# Mutations in a nanobody directed at a DUF3842 family protein

The target was a bacterial DUF3842 family protein: MRIAVIDAQGGGLGKVIVERIKQRMPQAEILGLGTNVIATNAMLKAGADRAATGENAIVFNIRNVDVIIGGIGIIAANGMMGEITPKIAEAVSSSEAVKVLIPIGKCNIIIPGSENYTTNELIDKAIWHITQCLPE

The starting binder was a nanobody: QVQLVEYGGGSVQAGGYLRLSCVASGSSVSSLNMGWYRQAPGKERELVASIFRAGSTQYADSVKGRFTISRDNAKNTVYLQMNSLKPEDTAVYYCAAKDPYPGAPSYWGQGTQVTVSS

Structure prediction before any mutation:
Amino acid sequence: MRIAVIDAQGGGLGKVIVERIKQRMPQAEILGLGTNVIATNAMLKAGADRAATGENAIVFNIRNVDVIIGGIGIIAANGMMGEITPKIAEAVSSSEAVKVLIPIGKCNIIIPGSENYTTNELIDKAIWHITQCLPE
Amino acid sequence: QVQLVEYGGGSVQAGGYLRLSCVASGSSVSSLNMGWYRQAPGKERELVASIFRAGSTQYADSVKGRFTISRDNAKNTVYLQMNSLKPEDTAVYYCAAKDPYPGAPSYWGQGTQVTVSS
Repeated sequence: MRIAVIDAQGGGLGKVIVERIKQRMPQAEILGLGTNVIATNAMLKAGADRAATGENAIVFNIRNVDVIIGGIGIIAANGMMGEITPKIAEAVSSSEAVKVLIPIGKCNIIIPGSENYTTNELIDKAIWHITQCLPE
Repeated sequence: QVQLVEYGGGSVQAGGYLRLSCVASGSSVSSLNMGWYRQAPGKERELVASIFRAGSTQYADSVKGRFTISRDNAKNTVYLQMNSLKPEDTAVYYCAAKDPYPGAPSYWGQGTQVTVSS
């Protein structure tokens, strides 16, 4: 399974996502895709198999993945303090990959019910959904 | 709704080869995550090889370099090419499929026997 992890800003969410995928799905190929080098390096240090930075790198590398995972802001035009360009948001939302989006209460987006869980619980639920992509 | 039928099982000597086919109906193989599983006598069913909707593949360590999973969308068929067969590969082989969304049902074939004699 090829998984794209997309993050921005400091890369803190992307780092945790990569760590949890490595623990639960050690055979998965992880692409760490950052809008900036800080986010990219955080994911690379966390164990991403390959990593790349920038709008064109993100748009290019998500063409051939099974799953895209990140904060809900990665589908929001100008999300994450403007680091998610409209082109990134369009490419992610239009991808045929399964989008597993973590609702962490950012970007003026309210997802009712998400407030009942911690960020770590939401990340663990996201990883569990990825593990459910095969029979059994 | 989705139906899977396995073909190509049989008996071979160690070092031989077989090609299993899984013909799908009710959905396109290009829209599913698919895999080959096997169950040996007295053992739990194990995943052997997977092909994901986007075309990436994964293999159990015990079969890497010997088995190849592939997909033919025009025939709506998934294959397992099994080379350099060993007696340890003796099992019932199952084709399985799932839509990649949460709560989607799993679909299973009836299985095909593969027997590898020394």

The site lay mostly in target loops: M1 at the N-terminus, Q27 and A28, N64 to D66, E96, and the tail from L134 to E136. Strand residues R2 and V98 and helical Q132 and C133 bordered them. Both chains are numbered sequentially, without an antibody scheme.

All structures and outcomes were computed rather than measured. Each round mutated the baseline, the best design up to that point.

1. Y101G removed an aromatic CDR3 side chain that had no stable contact with the target. The mutation probably tightened predicted binding, and it entered the baseline. G101 only grazed target V98, but CDR2 gained hydrogen bonds to the backbone of target M1, Q27 and V65, while a few other contacts lapsed. Any benefit was presumably indirect, perhaps through a more flexible loop.

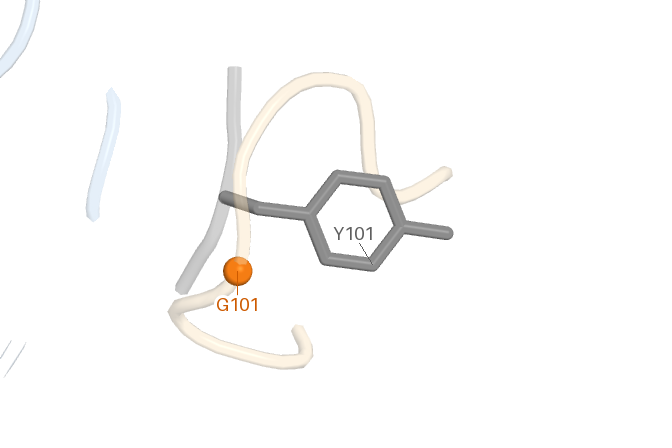
Y101G, with no target residue near enough to draw; close-ups show old side chains in gray, new ones in orange and target residues in blue. The close-ups each come from a single predicted structure, whose polar contacts are dashed; the text counts only contacts that most of the models share.

2. F52L replaced a CDR2 ring that rested against target M1, D66 and L134. The change seemed to hurt predicted binding badly. L52 reached P135 instead of L134, the binder shifted, and its N33 and Y37 lost their hydrogen bonds to the backbone of target C133 and P135. The broad ring may have braced the target's two ends in a way leucine could not.

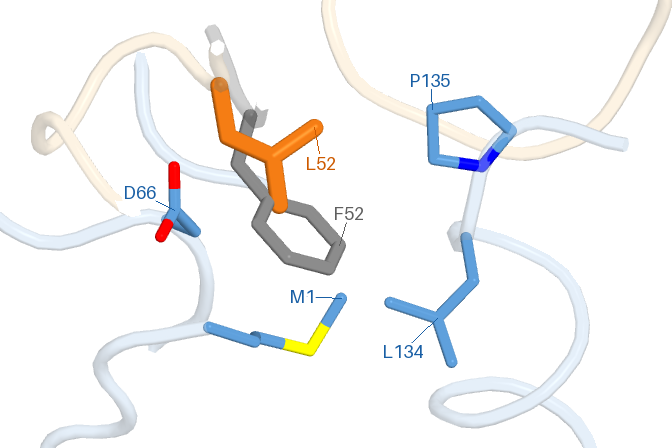
F52L with target M1, D66, L134 and P135.

3. K98V altered a CDR3 lysine that hydrogen-bonded to the backbone of target Q132 and lay against L134 and P135. Of the two, baseline and variant, the baseline was the better predicted binder. V98 kept the nonpolar contacts and added C133, but could not donate the hydrogen bond. Lysine's amine may have suited the exposed carbonyls where the target helix ended.

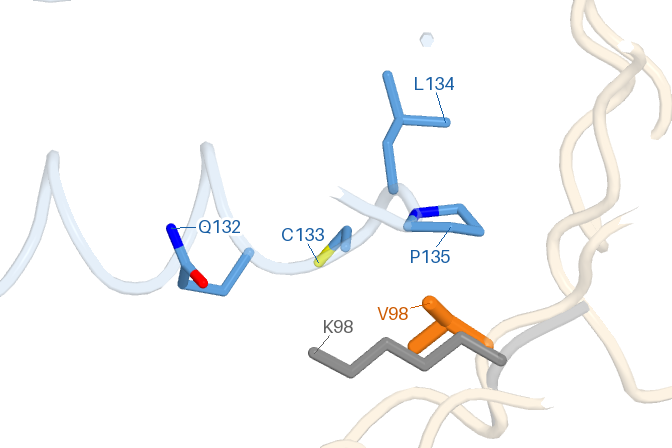
K98V with target Q132, C133, L134 and P135.

4. A54S added a hydroxyl to a CDR2 residue that touched target V65 and D66 and bonded to D66 through its backbone. As a variant of the baseline, A54S was a stronger predicted binder, and it was kept. S54 added a side-chain hydrogen bond to D66 and a backbone one to N64, although binder S56 lost its own bond to D66. A small hydroxyl likely satisfied the carboxylate without crowding the loop.

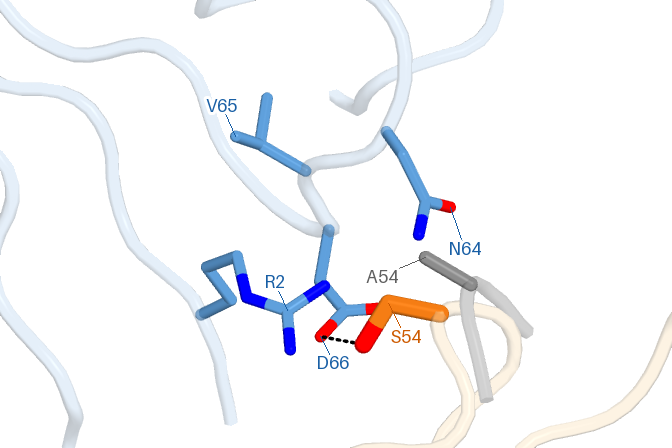
A54S with target R2, N64, V65 and D66.

5. S28T/S31T/D99E enlarged two CDR1 residues and one in CDR3, none in steady contact with the target. Were the set adopted, the target would be expected to be held more weakly. The new residues also made no lasting contact, yet the binder moved, and its N33 and Y37 lost their bonds to the target backbone. The contacts did not reveal which mutation caused this.

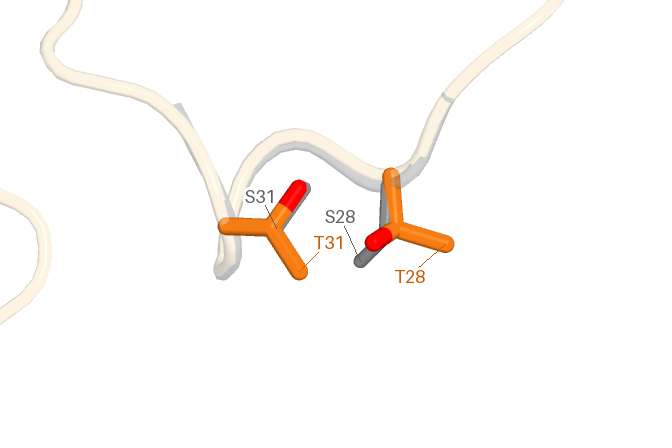
S28T and S31T, with the old binder laid onto the new pose and no target residue near enough to draw.

6. R53K/Y59H/S106V changed two CDR2 residues and one in CDR3. R53 had hydrogen-bonded to target D66 and the E96 backbone, Y59 had bonded through its backbone to Q27, and S106 had touched P135. The predicted outcome for engagement of the target was an improvement, and all three were carried forward. K53 kept the D66 bond and formed a salt bridge with E96, while H59 and V106 retained their predecessors' contacts. The charge pairing and a more nonpolar partner for proline were plausible contributors, but neither was isolated.

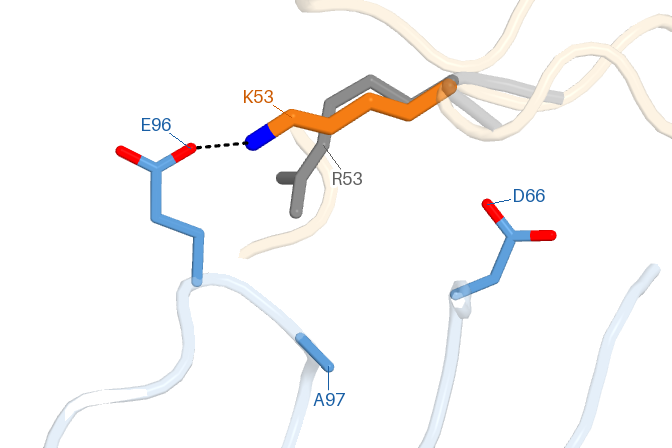
R53K with target D66, E96 and A97.

7. Q58V replaced a CDR2 glutamine that hydrogen-bonded to the backbone of target M1 and leaned on Q27. This probably left the modelled binder holding the target far less tightly. V58 still touched Q27 but lost the M1 bond, and binder F52 parted from target D66. The target's N-terminus apparently called for a polar group with glutamine's reach.

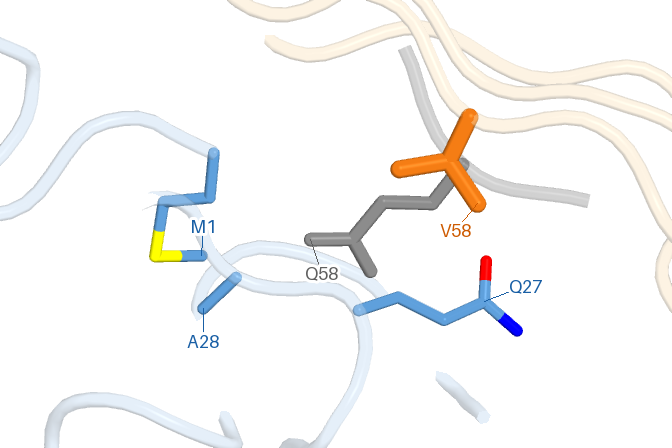
Q58V with target M1, Q27 and A28.

8. S56R put a long, charged side chain in place of a CDR2 serine that sat against target M1 and hydrogen-bonded to its backbone. The change seemed to do great harm to predicted binding. The variant could not be placed reliably, so its contacts were unknown. Arginine may have been too large for the space beside M1.

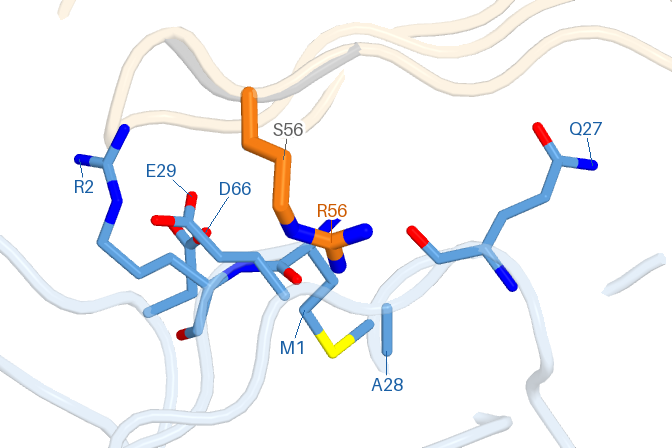
S56R laid onto the earlier design's pose, with target M1, R2, Q27, A28, E29 and D66.

9. S50H introduced a ring at a CDR2 position that only brushed target L134. Between baseline and variant, the prediction favored the baseline by a wide margin. H50 pressed against L134 and P135, but framework Y37 lost its hydrogen bond to target P135, and framework L47 lost touch with E136. The added bulk probably nudged the tail away from these partners.

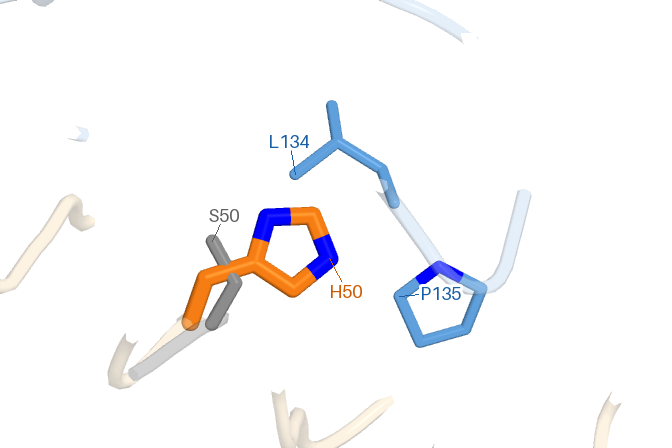
S50H with target L134 and P135.

10. G35V/F52M/S54Y combined one CDR1 mutation with two in CDR2. G35 had grazed target L134, F52 had rested on M1 and D66, and S54 had touched R2 and hydrogen-bonded to N64 and D66. This variant was a far weaker predicted binder than the baseline. No dependable pose emerged, and the round could not apportion the loss among its mutations.

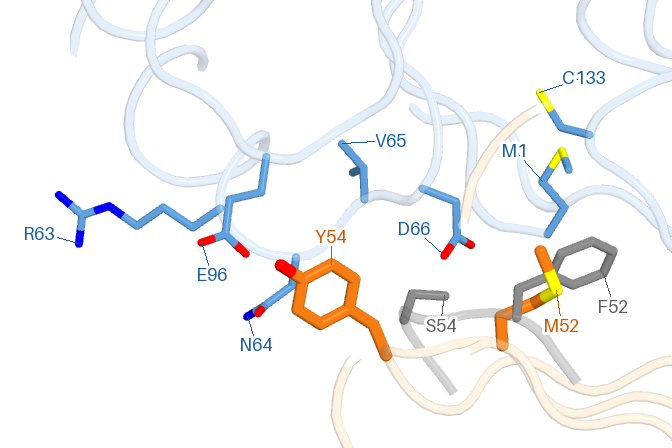
S54Y and F52M with target M1, R63, N64, V65, D66, E96 and C133.

11. Q58Y/A104G/V106T altered the glutamine beside target M1 and Q27, a CDR3 alanine with no steady contact, and the valine against target P135. If adopted, the set was expected to hold the target much more weakly. Y58 kept Q27 but lost the M1 bond, neither G104 nor T106 made lasting contact, and binder N33 and K53 lost hydrogen bonds to target C133 and D66. The missing M1 bond echoed Q58V, though no single mutation could be blamed.

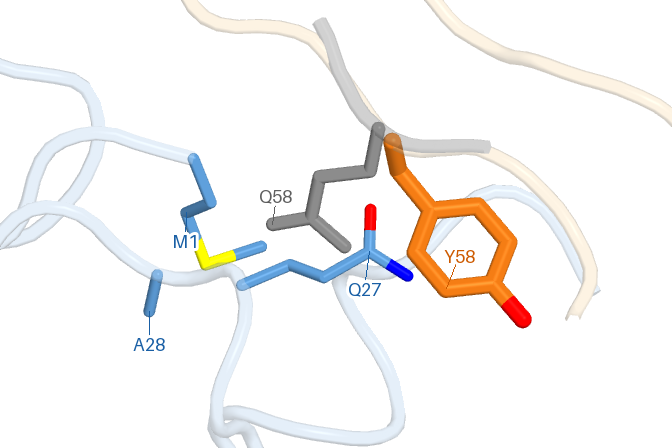
Q58Y with target M1, Q27 and A28.

12. V106L lengthened the CDR3 side chain that lay against target P135. The computed outcome for target engagement was a large loss. No trustworthy pose was found. Since serine and valine had both been accommodated, leucine may have reached too far into the space occupied by the target's tail.

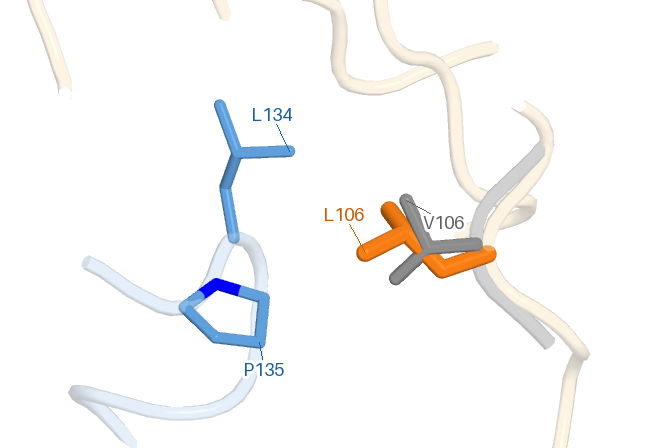
V106L laid onto the earlier design's pose, with target L134 and P135.

13. S54Y, now alone, replaced the serine that touched target R2 and bonded to N64 and D66. In all likelihood it left predicted binding far weaker. Again the binder had no reliable placement, perhaps because the ring could not fit against the target loop. This mutation was enough to account for round 10, leaving the effects of G35V and F52M unknown.

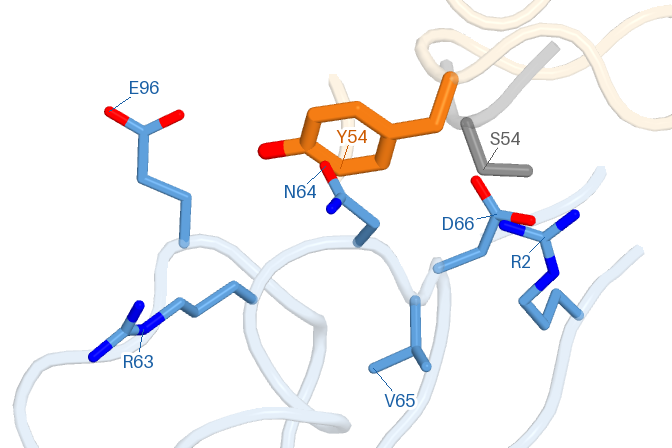
S54Y with target R2, R63, N64, V65, D66 and E96.

14. S56P exchanged the serine bonded to target M1 for proline. The change appeared to damage predicted binding severely. P56 made no stable contact, and binder F52 and K53 both lost their hold on target D66. Proline lacked the hydroxyl and may also have distorted the CDR2 turn.

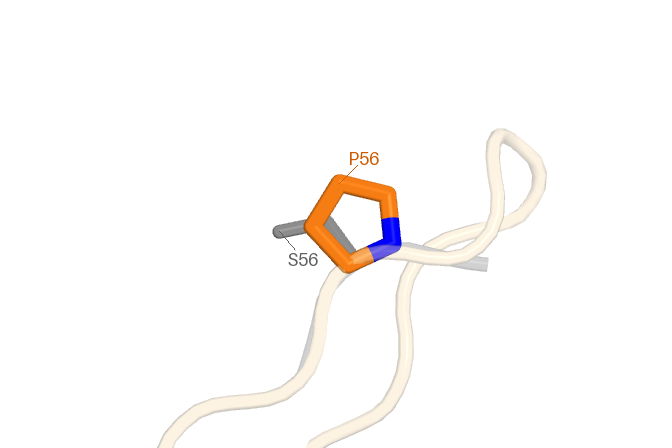
S56P, with the old binder laid onto the new pose and no target residue near enough to draw.

15. S54V placed a branched, nonpolar side chain where serine had bonded to target N64 and D66. Of the two designs, the baseline was by far the better predicted binder. V54 touched N64, V65 and D66 but kept only its backbone bond to D66, and binder K53 lost both its D66 bond and its salt bridge to E96. Alanine had been tolerated without a hydroxyl, so valine's bulk was a likely part of the cost.

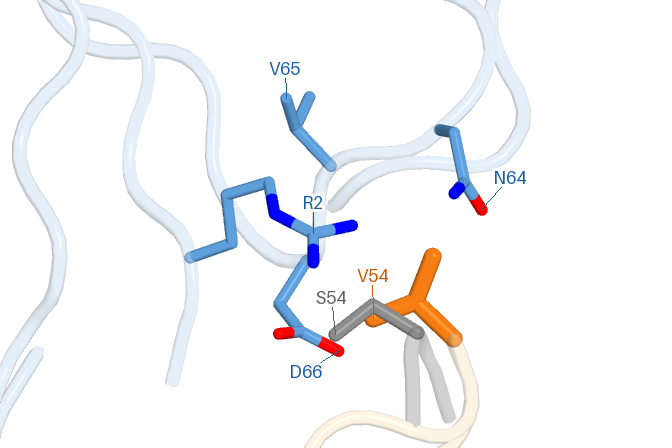
S54V with target R2, N64, V65 and D66.

16. S54R offered a positive charge in place of the serine beside target R2, N64 and D66. As a variant of the baseline, it was predicted to bind much more weakly. Its pose could not be established. Arginine might have paired with D66, but size seemed to govern this position, and target R2 may have added repulsion.

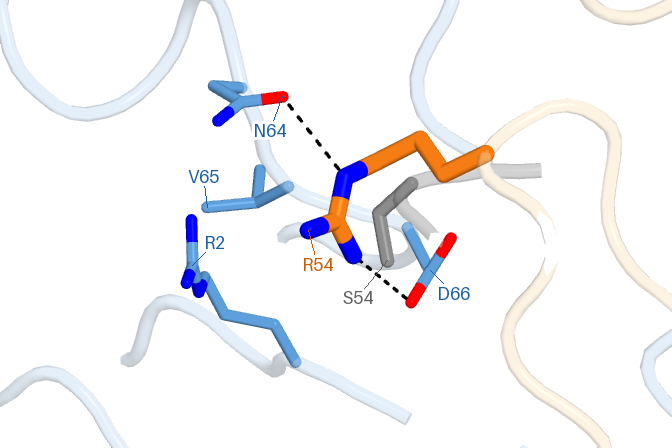
S54R with target R2, N64, V65 and D66.

The best design overall, R53K/A54S/Y59H/Y101G/S106V, had a confidently modelled interface and was predicted to bind far better than the starting nanobody: QVQLVEYGGGSVQAGGYLRLSCVASGSSVSSLNMGWYRQAPGKERELVASIFKSGSTQHADSVKGRFTISRDNAKNTVYLQMNSLKPEDTAVYYCAAKDPGPGAPVYWGQGTQVTVSS

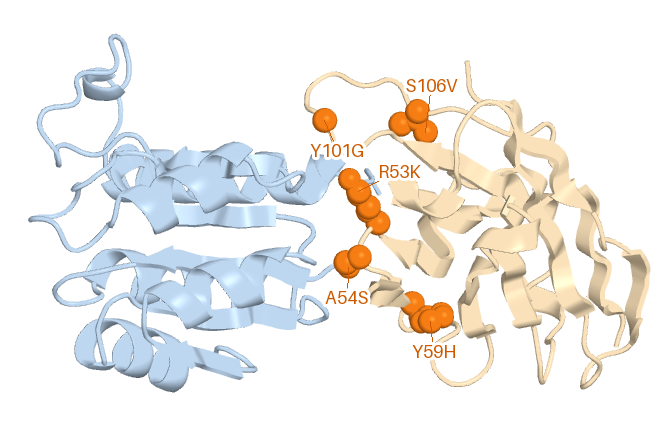
The final complex, with the target in pale blue, the binder in pale orange and side chains that differ from the start as orange spheres.

The predictions favored a binder whose CDR2 fitted closely against target M1 and D66. That meant an aromatic ring at binder position 52, small hydroxyl-bearing serines at 54 and 56, and a glutamine at 58 to reach the M1 backbone. Lysine at 53 paired with target E96, although it was never tested alone, and the backbone of 59 bonded to Q27.

Along the target's tail, the predictions favored preserving the hydrogen bonds from binder N33 and Y37 to the backbone of C133 and P135, with a small residue at 50 and a compact one such as valine at 106. In CDR3, lysine was preferred to valine at 98, and glycine to tyrosine at 101. The changes to avoid were added bulk at 50, anything larger than serine at 54, arginine or proline at 56, leucine at 52 or 106, and loss of the amide at 58.